# Nanobody variants against a bacterial KTSC domain-containing protein

The target is a KTSC domain-containing protein from bacteria.

Target sequence: MIKRKQIESSILNSIGYDSESEILEIELKKPKQVRQYYNFSKDTWKEFEDTDSKGLYFLKYIKDQYDELRFAKR

Starting nanobody, numbered sequentially along the chain: EVQLVESGGGLVQPGGSLRLSCAASGFTFSSYIMSWVRQAPGKGLEWIGRIFRRGTIIYNPSLESLVTISRDNSKNTLYLQMNSLRAEDTATYYCARDTPNQYDSPLDNLDYWGQGTTVTVSS

Predicted complex (target, then binder):
Amino acid sequence: MIKRKQIESSILNSIGYDSESEILEIELKKPKQVRQYYNFSKDTWKEFEDTDSKGLYFLKYIKDQYDELRFAKR
Amino acid sequence: EVQLVESGGGLVQPGGSLRLSCAASGFTFSSYIMSWVRQAPGKGLEWIGRIFRRGTIIYNPSLESLVTISRDNSKNTLYLQMNSLRAEDTATYYCARDTPNQYDSPLDNLDYWGQGTTVTVSS
């Protein structure tokens, strides 16, 4: 449903965003897990997309900051 | 030790409103996603919606216009507000602790259930 693109990061494998639903979807490397973060604004997505280190941004500004759903899926 | 106790059910006229409560104990309520489910007489379970820790709500699309889910983490209480009630809303309403997976049915990951409270919509 949400398309992700692979990125270069030590902790993240891929990221995707759906602006209509305002859902960020990320794929973690360890644990191997997909997570969805809800009420993730378009402005925050632009900031995340533009940052030099998506892993550091995730740890600092996204992790534990949003309602989330976790999946154990490939 | 986990307990969920629904209350607020009863008889209500068509067009009326009712607020159900679910008192939670025996676990850290504020750390869990919670769901409401209903079962009309002679029918299967119908998932109403879920509310996340911080208040994000996902509704069953067929019921979204009829209900509002809320929670008060300081009181360990989950709420279901129902408006413009119809005879088909007659059911037993359950709260449940939820561990959702996007790819599972909404009912598949409800691990603890209350005993339910009965709502009867009748003239």

All structures and binding outcomes here are computer predictions, not measurements.

## Trial 1: Y103W

Is the Y103W variant predicted to bind more strongly or more weakly than its parent, the starting nanobody?

Result: Neither; predicted binding is about equal, so the parent, meaning the best design so far, stays unchanged. The binder's Tyr103, in CDR3, rests against target Phe71. Tryptophan keeps that contact and also reaches target Ala72 and Arg74, but covering more surface brings no clear benefit.

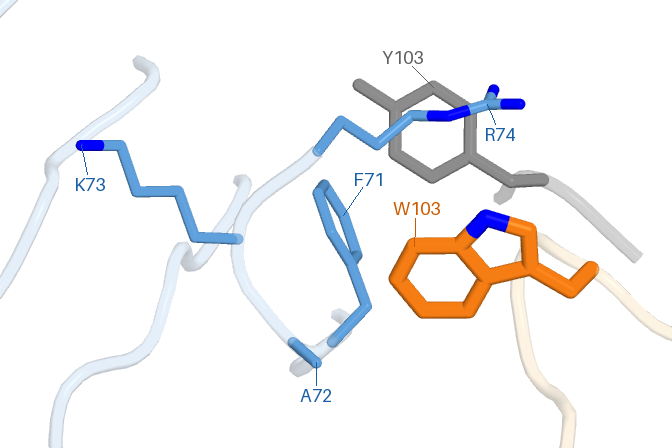
Y103W beside target Phe71, Ala72, Lys73 and Arg74, with the old side chain in gray, the new one in orange and target residues in blue. Each close-up shows one of several predicted models, with close polar atoms joined by dashes; only those that persist from model to model count as bonds in the text.

## Trial 2: R54P

Should we expect R54P to leave binding intact, or change it?

Result: Change it, much for the worse in the prediction. In the parent, CDR2 residue Arg54 lies along target Gln65, Tyr66 and Asp67. It hydrogen-bonds to the backbone of target Asp64, while its own backbone bonds to Asp67. The variant cannot be placed reliably on the target. Proline has no backbone NH and restricts the loop's shape, either of which could spoil the bond to Asp67.

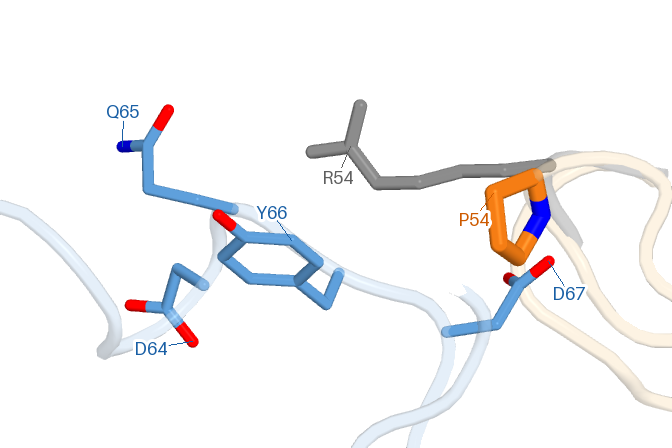
R54P laid onto the parent's pose, with target Asp64, Gln65, Tyr66 and Asp67.

## Trial 3: F52Q

In which direction does predicted binding move with F52Q?

Result: Steeply downward. The binder's Phe52, in CDR2, nestles among target Tyr38, Asp67, Glu68 and Leu69, where a loop runs into a strand. With glutamine, no dependable bound structure emerges. A flexible polar amide is probably a poor substitute for a flat, nonpolar ring against Tyr38 and Leu69.

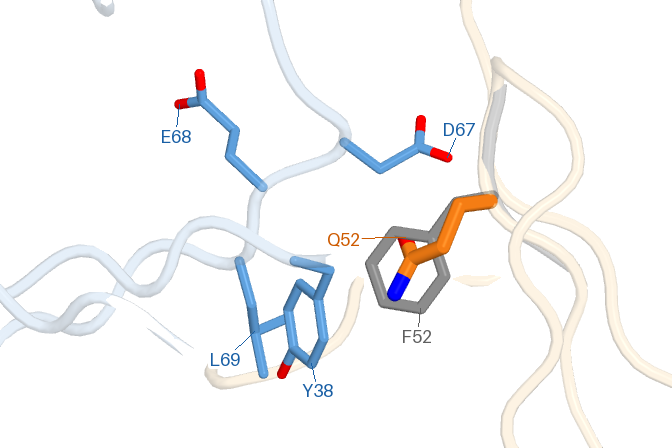
F52Q laid onto the parent's pose, with target Tyr38, Asp67, Glu68 and Leu69.

## Trial 4: F52H

Compared with the parent, does the F52H version have improved predicted binding?

Result: No, it declines sharply. Histidine keeps a flat ring at binder position 52, yet the variant's placement on the target is uncertain. Its ring is smaller and more polar than phenylalanine's, which suggests that aromatic character alone does not satisfy the patch around target Tyr38 and Leu69.

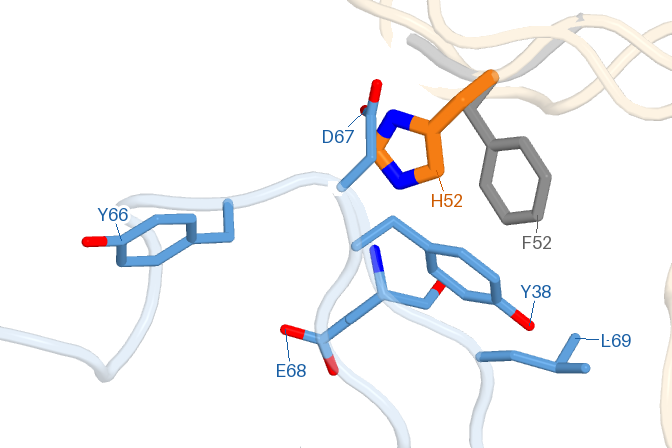
F52H overlaid on the parent's pose, near target Tyr38 and Tyr66 through Leu69.

## Trial 5: F52R

Which better describes the F52R variant: a stronger predicted binder than the parent, or a weaker one?

Result: A far weaker one. The binder's Phe52 touches two acidic target residues, Asp67 and Glu68, so a positive charge might look attractive. Arginine, however, yields no trustworthy model of the complex. The likely lesson is that lying beside acidic residues does not guarantee a salt bridge worth the loss of ring packing.

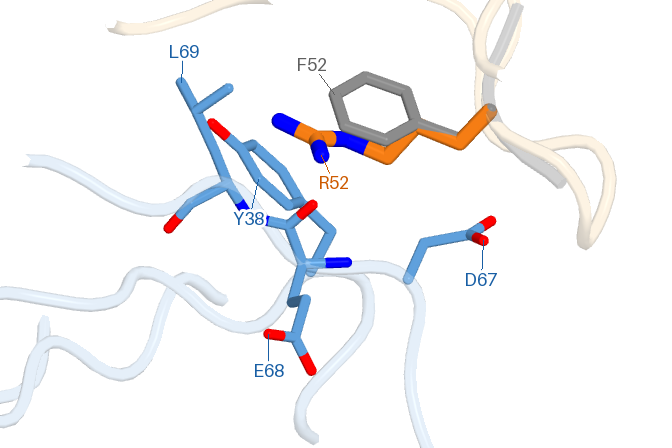
F52R overlaid on the parent's pose, near target Tyr38, Asp67, Glu68 and Leu69.

## Trial 6: P100F

Is P100F expected to preserve binding, or alter it?

Result: Alter it, with weaker binding predicted. Pro100, in the binder's CDR3, sits against Leu69 on a target strand. Phenylalanine could in principle suit a leucine neighbour, but this variant has no reliable bound arrangement. The large ring may not fit where CDR3 approaches the strand.

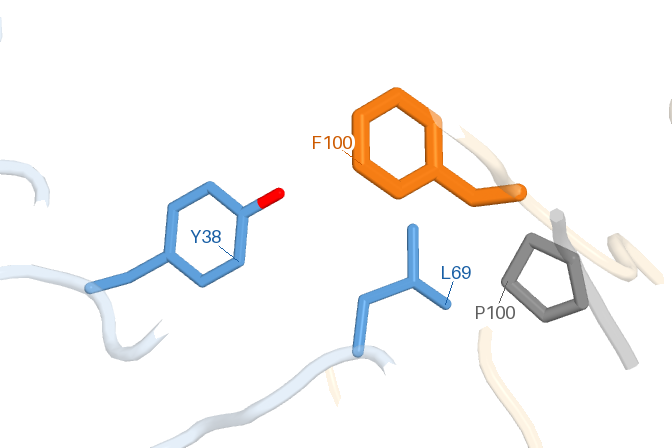
P100F with target Tyr38 and Leu69.

## Trial 7: F52Y

Which way does computed binding go with F52Y?

Result: Down, by a large margin. Tyrosine adds only a hydroxyl to the binder's Phe52, yet the complex can no longer be modelled with confidence. The ring's place among target Tyr38, Asp67, Glu68 and Leu69 may offer neither room nor a hydrogen-bond partner for a polar tip.

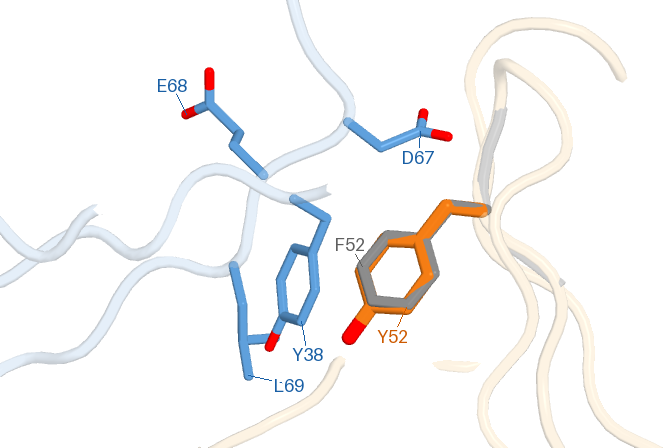
F52Y laid onto the parent's pose, beside target Tyr38, Asp67, Glu68 and Leu69.

## Trial 8: F52K

Does F52K improve predicted binding over the parent?

Result: No, it falls a long way, and the variant's position on the target is unresolved. Lysine has a stretch of hydrocarbon, but that thin, flexible chain presumably cannot replace the broad face of the binder's Phe52. As with arginine, the nearby target Asp67 and Glu68 do not rescue a positive side chain.

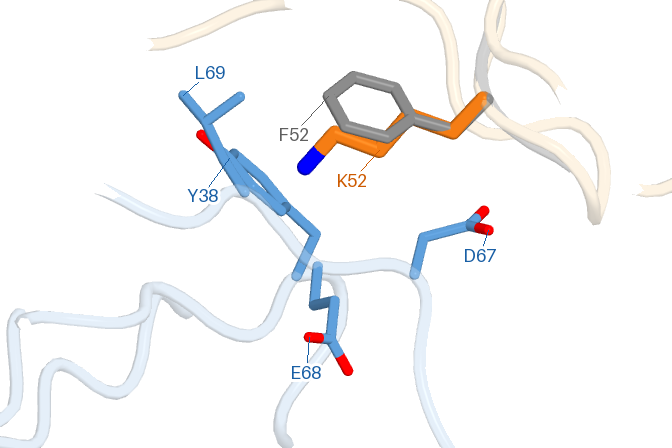
F52K laid onto the parent's pose, beside target Tyr38, Asp67, Glu68 and Leu69.

## Trial 9: N109A

Is the N109A variant modelled as a stronger binder than the parent, or a weaker one?

Result: Neither; the two are predicted to bind about equally, and the swap is not kept. Asn109 belongs to the binder's CDR3 but makes no lasting contact with the target, and neither does alanine. A residue can be part of a binding loop without being part of the interface.

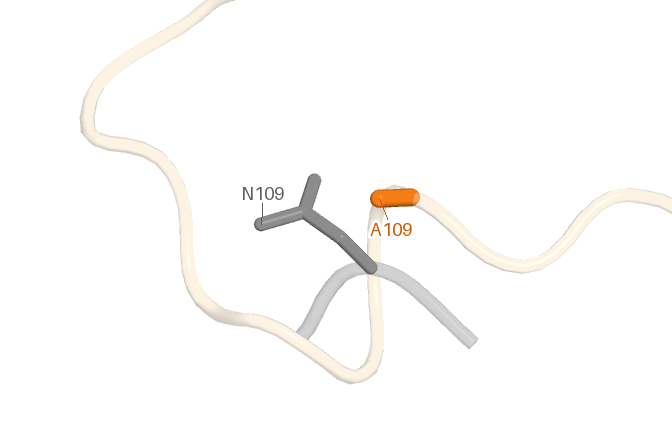
N109A, with no target residue close enough to be drawn.

## Trial 10: R54H

Should we expect binding to hold steady with R54H, or to change?

Result: It holds roughly steady in the prediction, and the parent keeps Arg54. Histidine gives up the contacts with target Asp64, Gln65 and Tyr66, but lies against Asp67 and hydrogen-bonds to it through both backbone and side chain. Elsewhere, binder Gly55 loses its bond to Asp67, while binder Pro100 gains a backbone-to-backbone bond with target Arg70 and binder Gln102 meets target Leu69.

These gains and losses may cancel. Set beside R54P, this suggests that the backbone at position 54 matters more than arginine's long side chain.

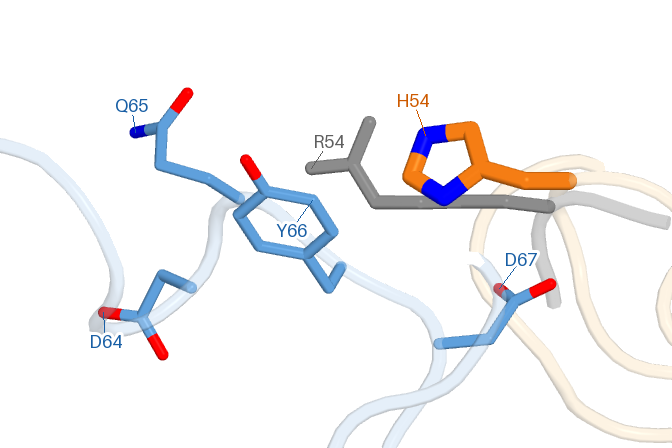
R54H with target Asp64, Gln65, Tyr66 and Asp67.

## Trial 11: F52D

In which direction does F52D move modelled binding?

Result: Far downward, with no credible bound structure to inspect. Aspartate removes the ring at binder position 52 and would put a negative charge near target Asp67 and Glu68. Repulsion may contribute, but neutral and positive replacements also fare badly, so losing phenylalanine's nonpolar fit is the simpler explanation.

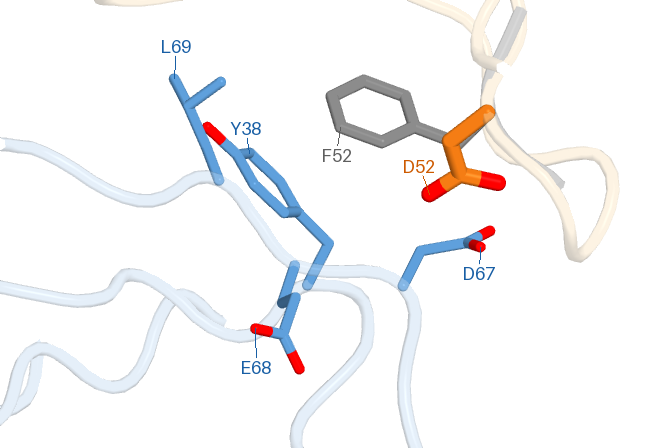
F52D overlaid on the parent's pose, with target Tyr38, Asp67, Glu68 and Leu69.

## Trial 12: R53P

Set against the parent, does the R53P version show improved predicted binding?

Result: Yes, it improves, and this variant becomes the parent. Arg53, in the binder's CDR2, makes a backbone hydrogen bond to target Asp67, whereas proline only grazes that residue. Binder Phe52 also loses its contact with target Glu68. The contacts therefore do not explain the gain. One possibility is that proline stiffens CDR2 in a shape suited to the target.

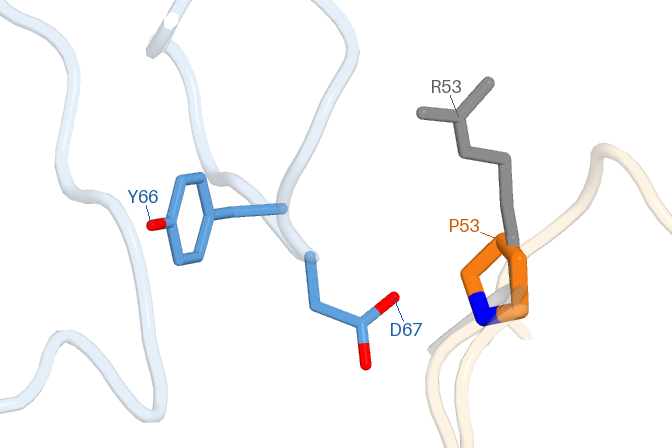
R53P with target Tyr66 and Asp67.

## Trial 13: T56P

Does T56P give a stronger predicted binder than the parent, or a weaker one?

Result: A weaker one. The binder's Thr56, in CDR2, touches target Tyr38 and Asp67, hydrogen-bonds to Asn39 and Asp67, and bonds to Asp67 through its backbone as well. Proline retains only the Tyr38 contact. The nanobody shifts: its Arg54 lets go of target Asp64 and Gln65, and its Gly55 loses the bond to Asp67. Removing the backbone NH at position 56 probably disrupts the loop's hold on that aspartate.

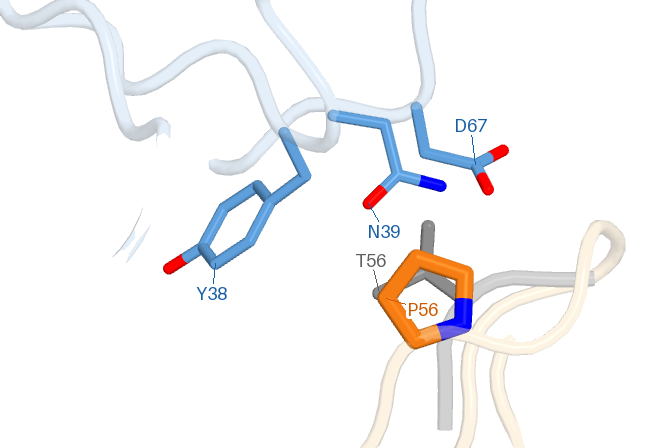
T56P with target Tyr38, Asn39 and Asp67.

## Trial 14: T56Y and P100G

Should we expect T56Y and P100G together to leave binding intact, or change it?

Result: Change it, with a large predicted gain, and both swaps pass into the new parent. Binder Tyr56 lacks threonine's side-chain hydrogen bonds, but lies against target Tyr38, Asn39 and Asp67 and keeps the backbone bond to Asp67. In CDR3, Gly100 trades proline's contact with target Leu69 for a backbone-to-backbone hydrogen bond with target Arg70. Binder Thr99 and Asn101 also gain bonds to Arg70, and binder Phe52 again touches target Glu68.

The ring may cover the target's loops better, and glycine may let CDR3 settle against the strand. Because the swaps arrive together, neither can be given the credit alone.

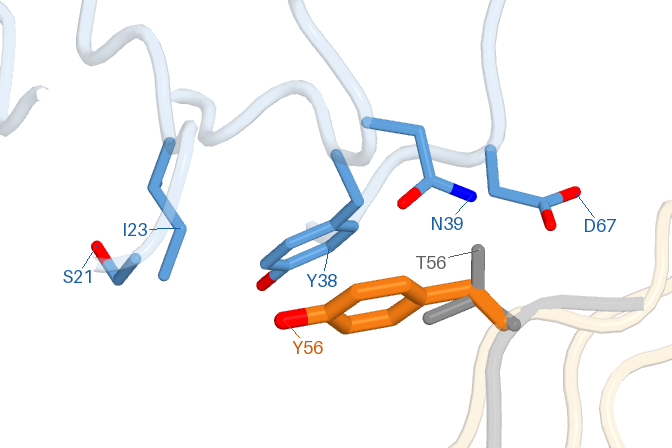
T56Y with target Ser21, Ile23, Tyr38, Asn39 and Asp67.

## Trial 15: R50F

Which way does predicted binding move with R50F?

Result: Sharply downward, so the parent keeps Arg50. This CDR2 residue only brushes target Leu69, and phenylalanine makes fuller contact there. In CDR3, however, Gln102 loses its backbone-to-backbone bond with target Ala72, and Tyr103 loses its packing against the same residue. Arg50 may help position CDR3, a role that its slight contact with the target would not reveal.

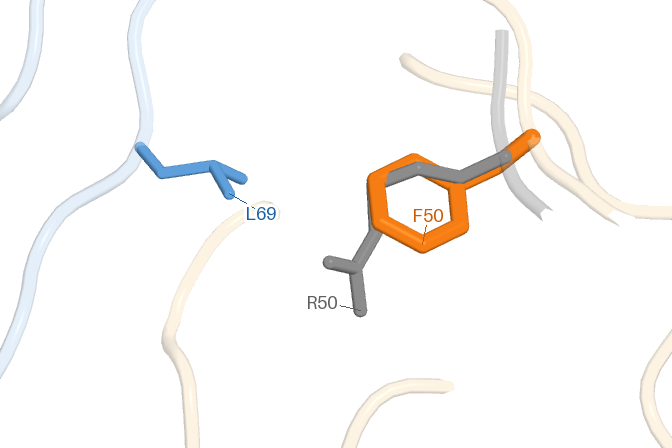
R50F with target Leu69.

## Trial 16: I58M

Compared with the parent, is the I58M version predicted to bind better?

Result: Yes, predicted binding improves, and the swap is carried forward. The binder's Ile58, in CDR2, leans on target Tyr38. Methionine keeps that contact and adds target Leu69. Its longer, unbranched side chain seems able to bridge the two, extending the nonpolar packing on residues that binder Phe52 also touches.

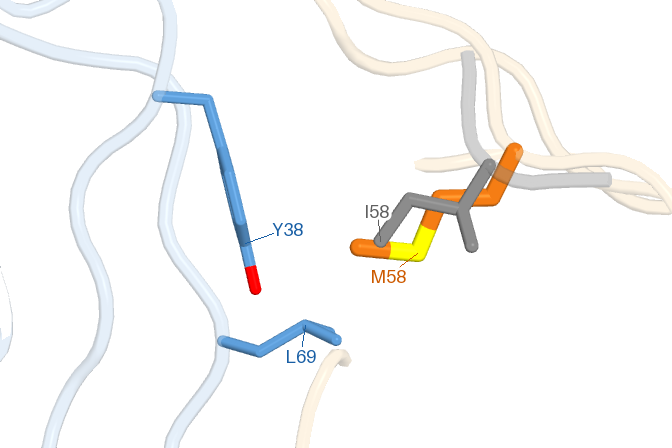
I58M with target Tyr38 and Leu69.

## Trial 17: N101I

Which better describes the N101I variant: stronger than the parent in computed binding, or weaker?

Result: Stronger, and it becomes the parent. Asn101, in the binder's CDR3, hydrogen-bonds to target Arg70, while isoleucine instead rests against target Ala72. A surface hydrogen bond competes with water and often contributes little, so a nonpolar contact with alanine may be worth more here.

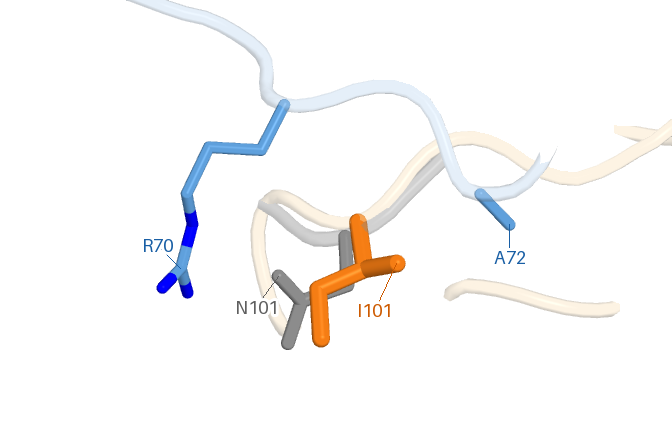
N101I with target Arg70 and Ala72.

## Trial 18: Y56F

Is Y56F expected to leave binding as it is, or change it?

Result: Leave it about as it is in the prediction, so Tyr56 stays in the parent. Phenylalanine loses the contact with target Asn39, but still lies against target Tyr38 and Asp67 and keeps the backbone bond to Asp67. The hydroxyl appears to matter little here, in contrast to binder position 52, where the same two residues are far from interchangeable.

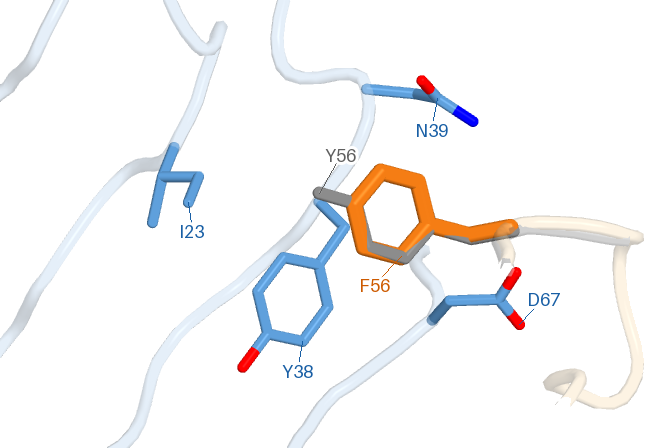
Y56F with target Ile23, Tyr38, Asn39 and Asp67.

## Trial 19: F52H and Y103M

In which direction does predicted binding move with F52H and Y103M together?

Result: Far downward, and neither swap is kept. In the parent, Phe52 contacts target Tyr38 and Asp67 through Leu69, while Tyr103 rests on target Ala72. The variant cannot be placed with any certainty. F52H alone causes a large predicted loss in trial 4, so it could account for this one, but the effect of Y103M is not isolated.

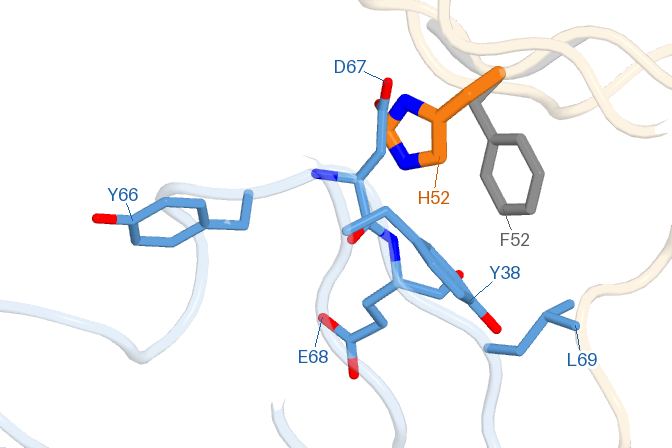
F52H laid onto the parent's pose, with target Tyr38 and Tyr66 through Leu69.

## The final design

The best design overall is the variant from trial 17, which carries R53P, T56Y, I58M, P100G and N101I. It is predicted to bind far better than the starting nanobody, and its interface is modelled with confidence.

Final sequence: EVQLVESGGGLVQPGGSLRLSCAASGFTFSSYIMSWVRQAPGKGLEWIGRIFPRGYIMYNPSLESLVTISRDNSKNTLYLQMNSLRAEDTATYYCARDTGIQYDSPLDNLDYWGQGTTVTVSS

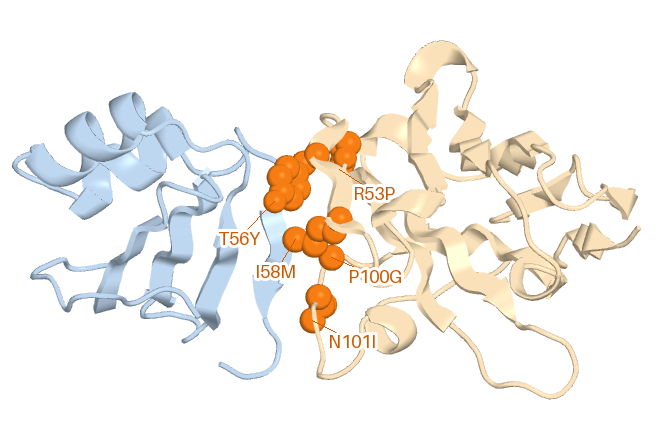
The whole final complex, with the target in pale blue, the binder in pale orange and the side chains that differ from the start as orange spheres.

## What this target wants from a binder

The predictions favor nonpolar packing against target Tyr38 and Leu69. Binder position 52 calls for phenylalanine: every replacement tried, including tyrosine and histidine, brings a large predicted loss. Methionine is preferred to isoleucine at position 58, plausibly because it reaches both target residues. At position 56, tyrosine and phenylalanine serve about equally well.

They also favor a CDR2 backbone that hydrogen-bonds to target Asp67 from binder positions 54, 55 and 56. Arginine or histidine suits position 54. Proline is best avoided at 54 and 56, although it is favored at 53.

In CDR3, the favored arrangement runs backbone to backbone with the target, with binder Gly100 bonding to target Arg70 and binder Gln102 to target Arg70 and Ala72. Glycine at 100 is supported only in combination with T56Y, while bulky phenylalanine there is disfavored. Nonpolar isoleucine at 101 is preferred to asparagine and joins binder Tyr103 against target Ala72. Tryptophan at 103 and alanine at 109 offer no clear predicted gain.

Finally, the predictions favor keeping binder Arg50 over phenylalanine, whose added contact with target Leu69 comes with the loss of CDR3 contacts at target Ala72.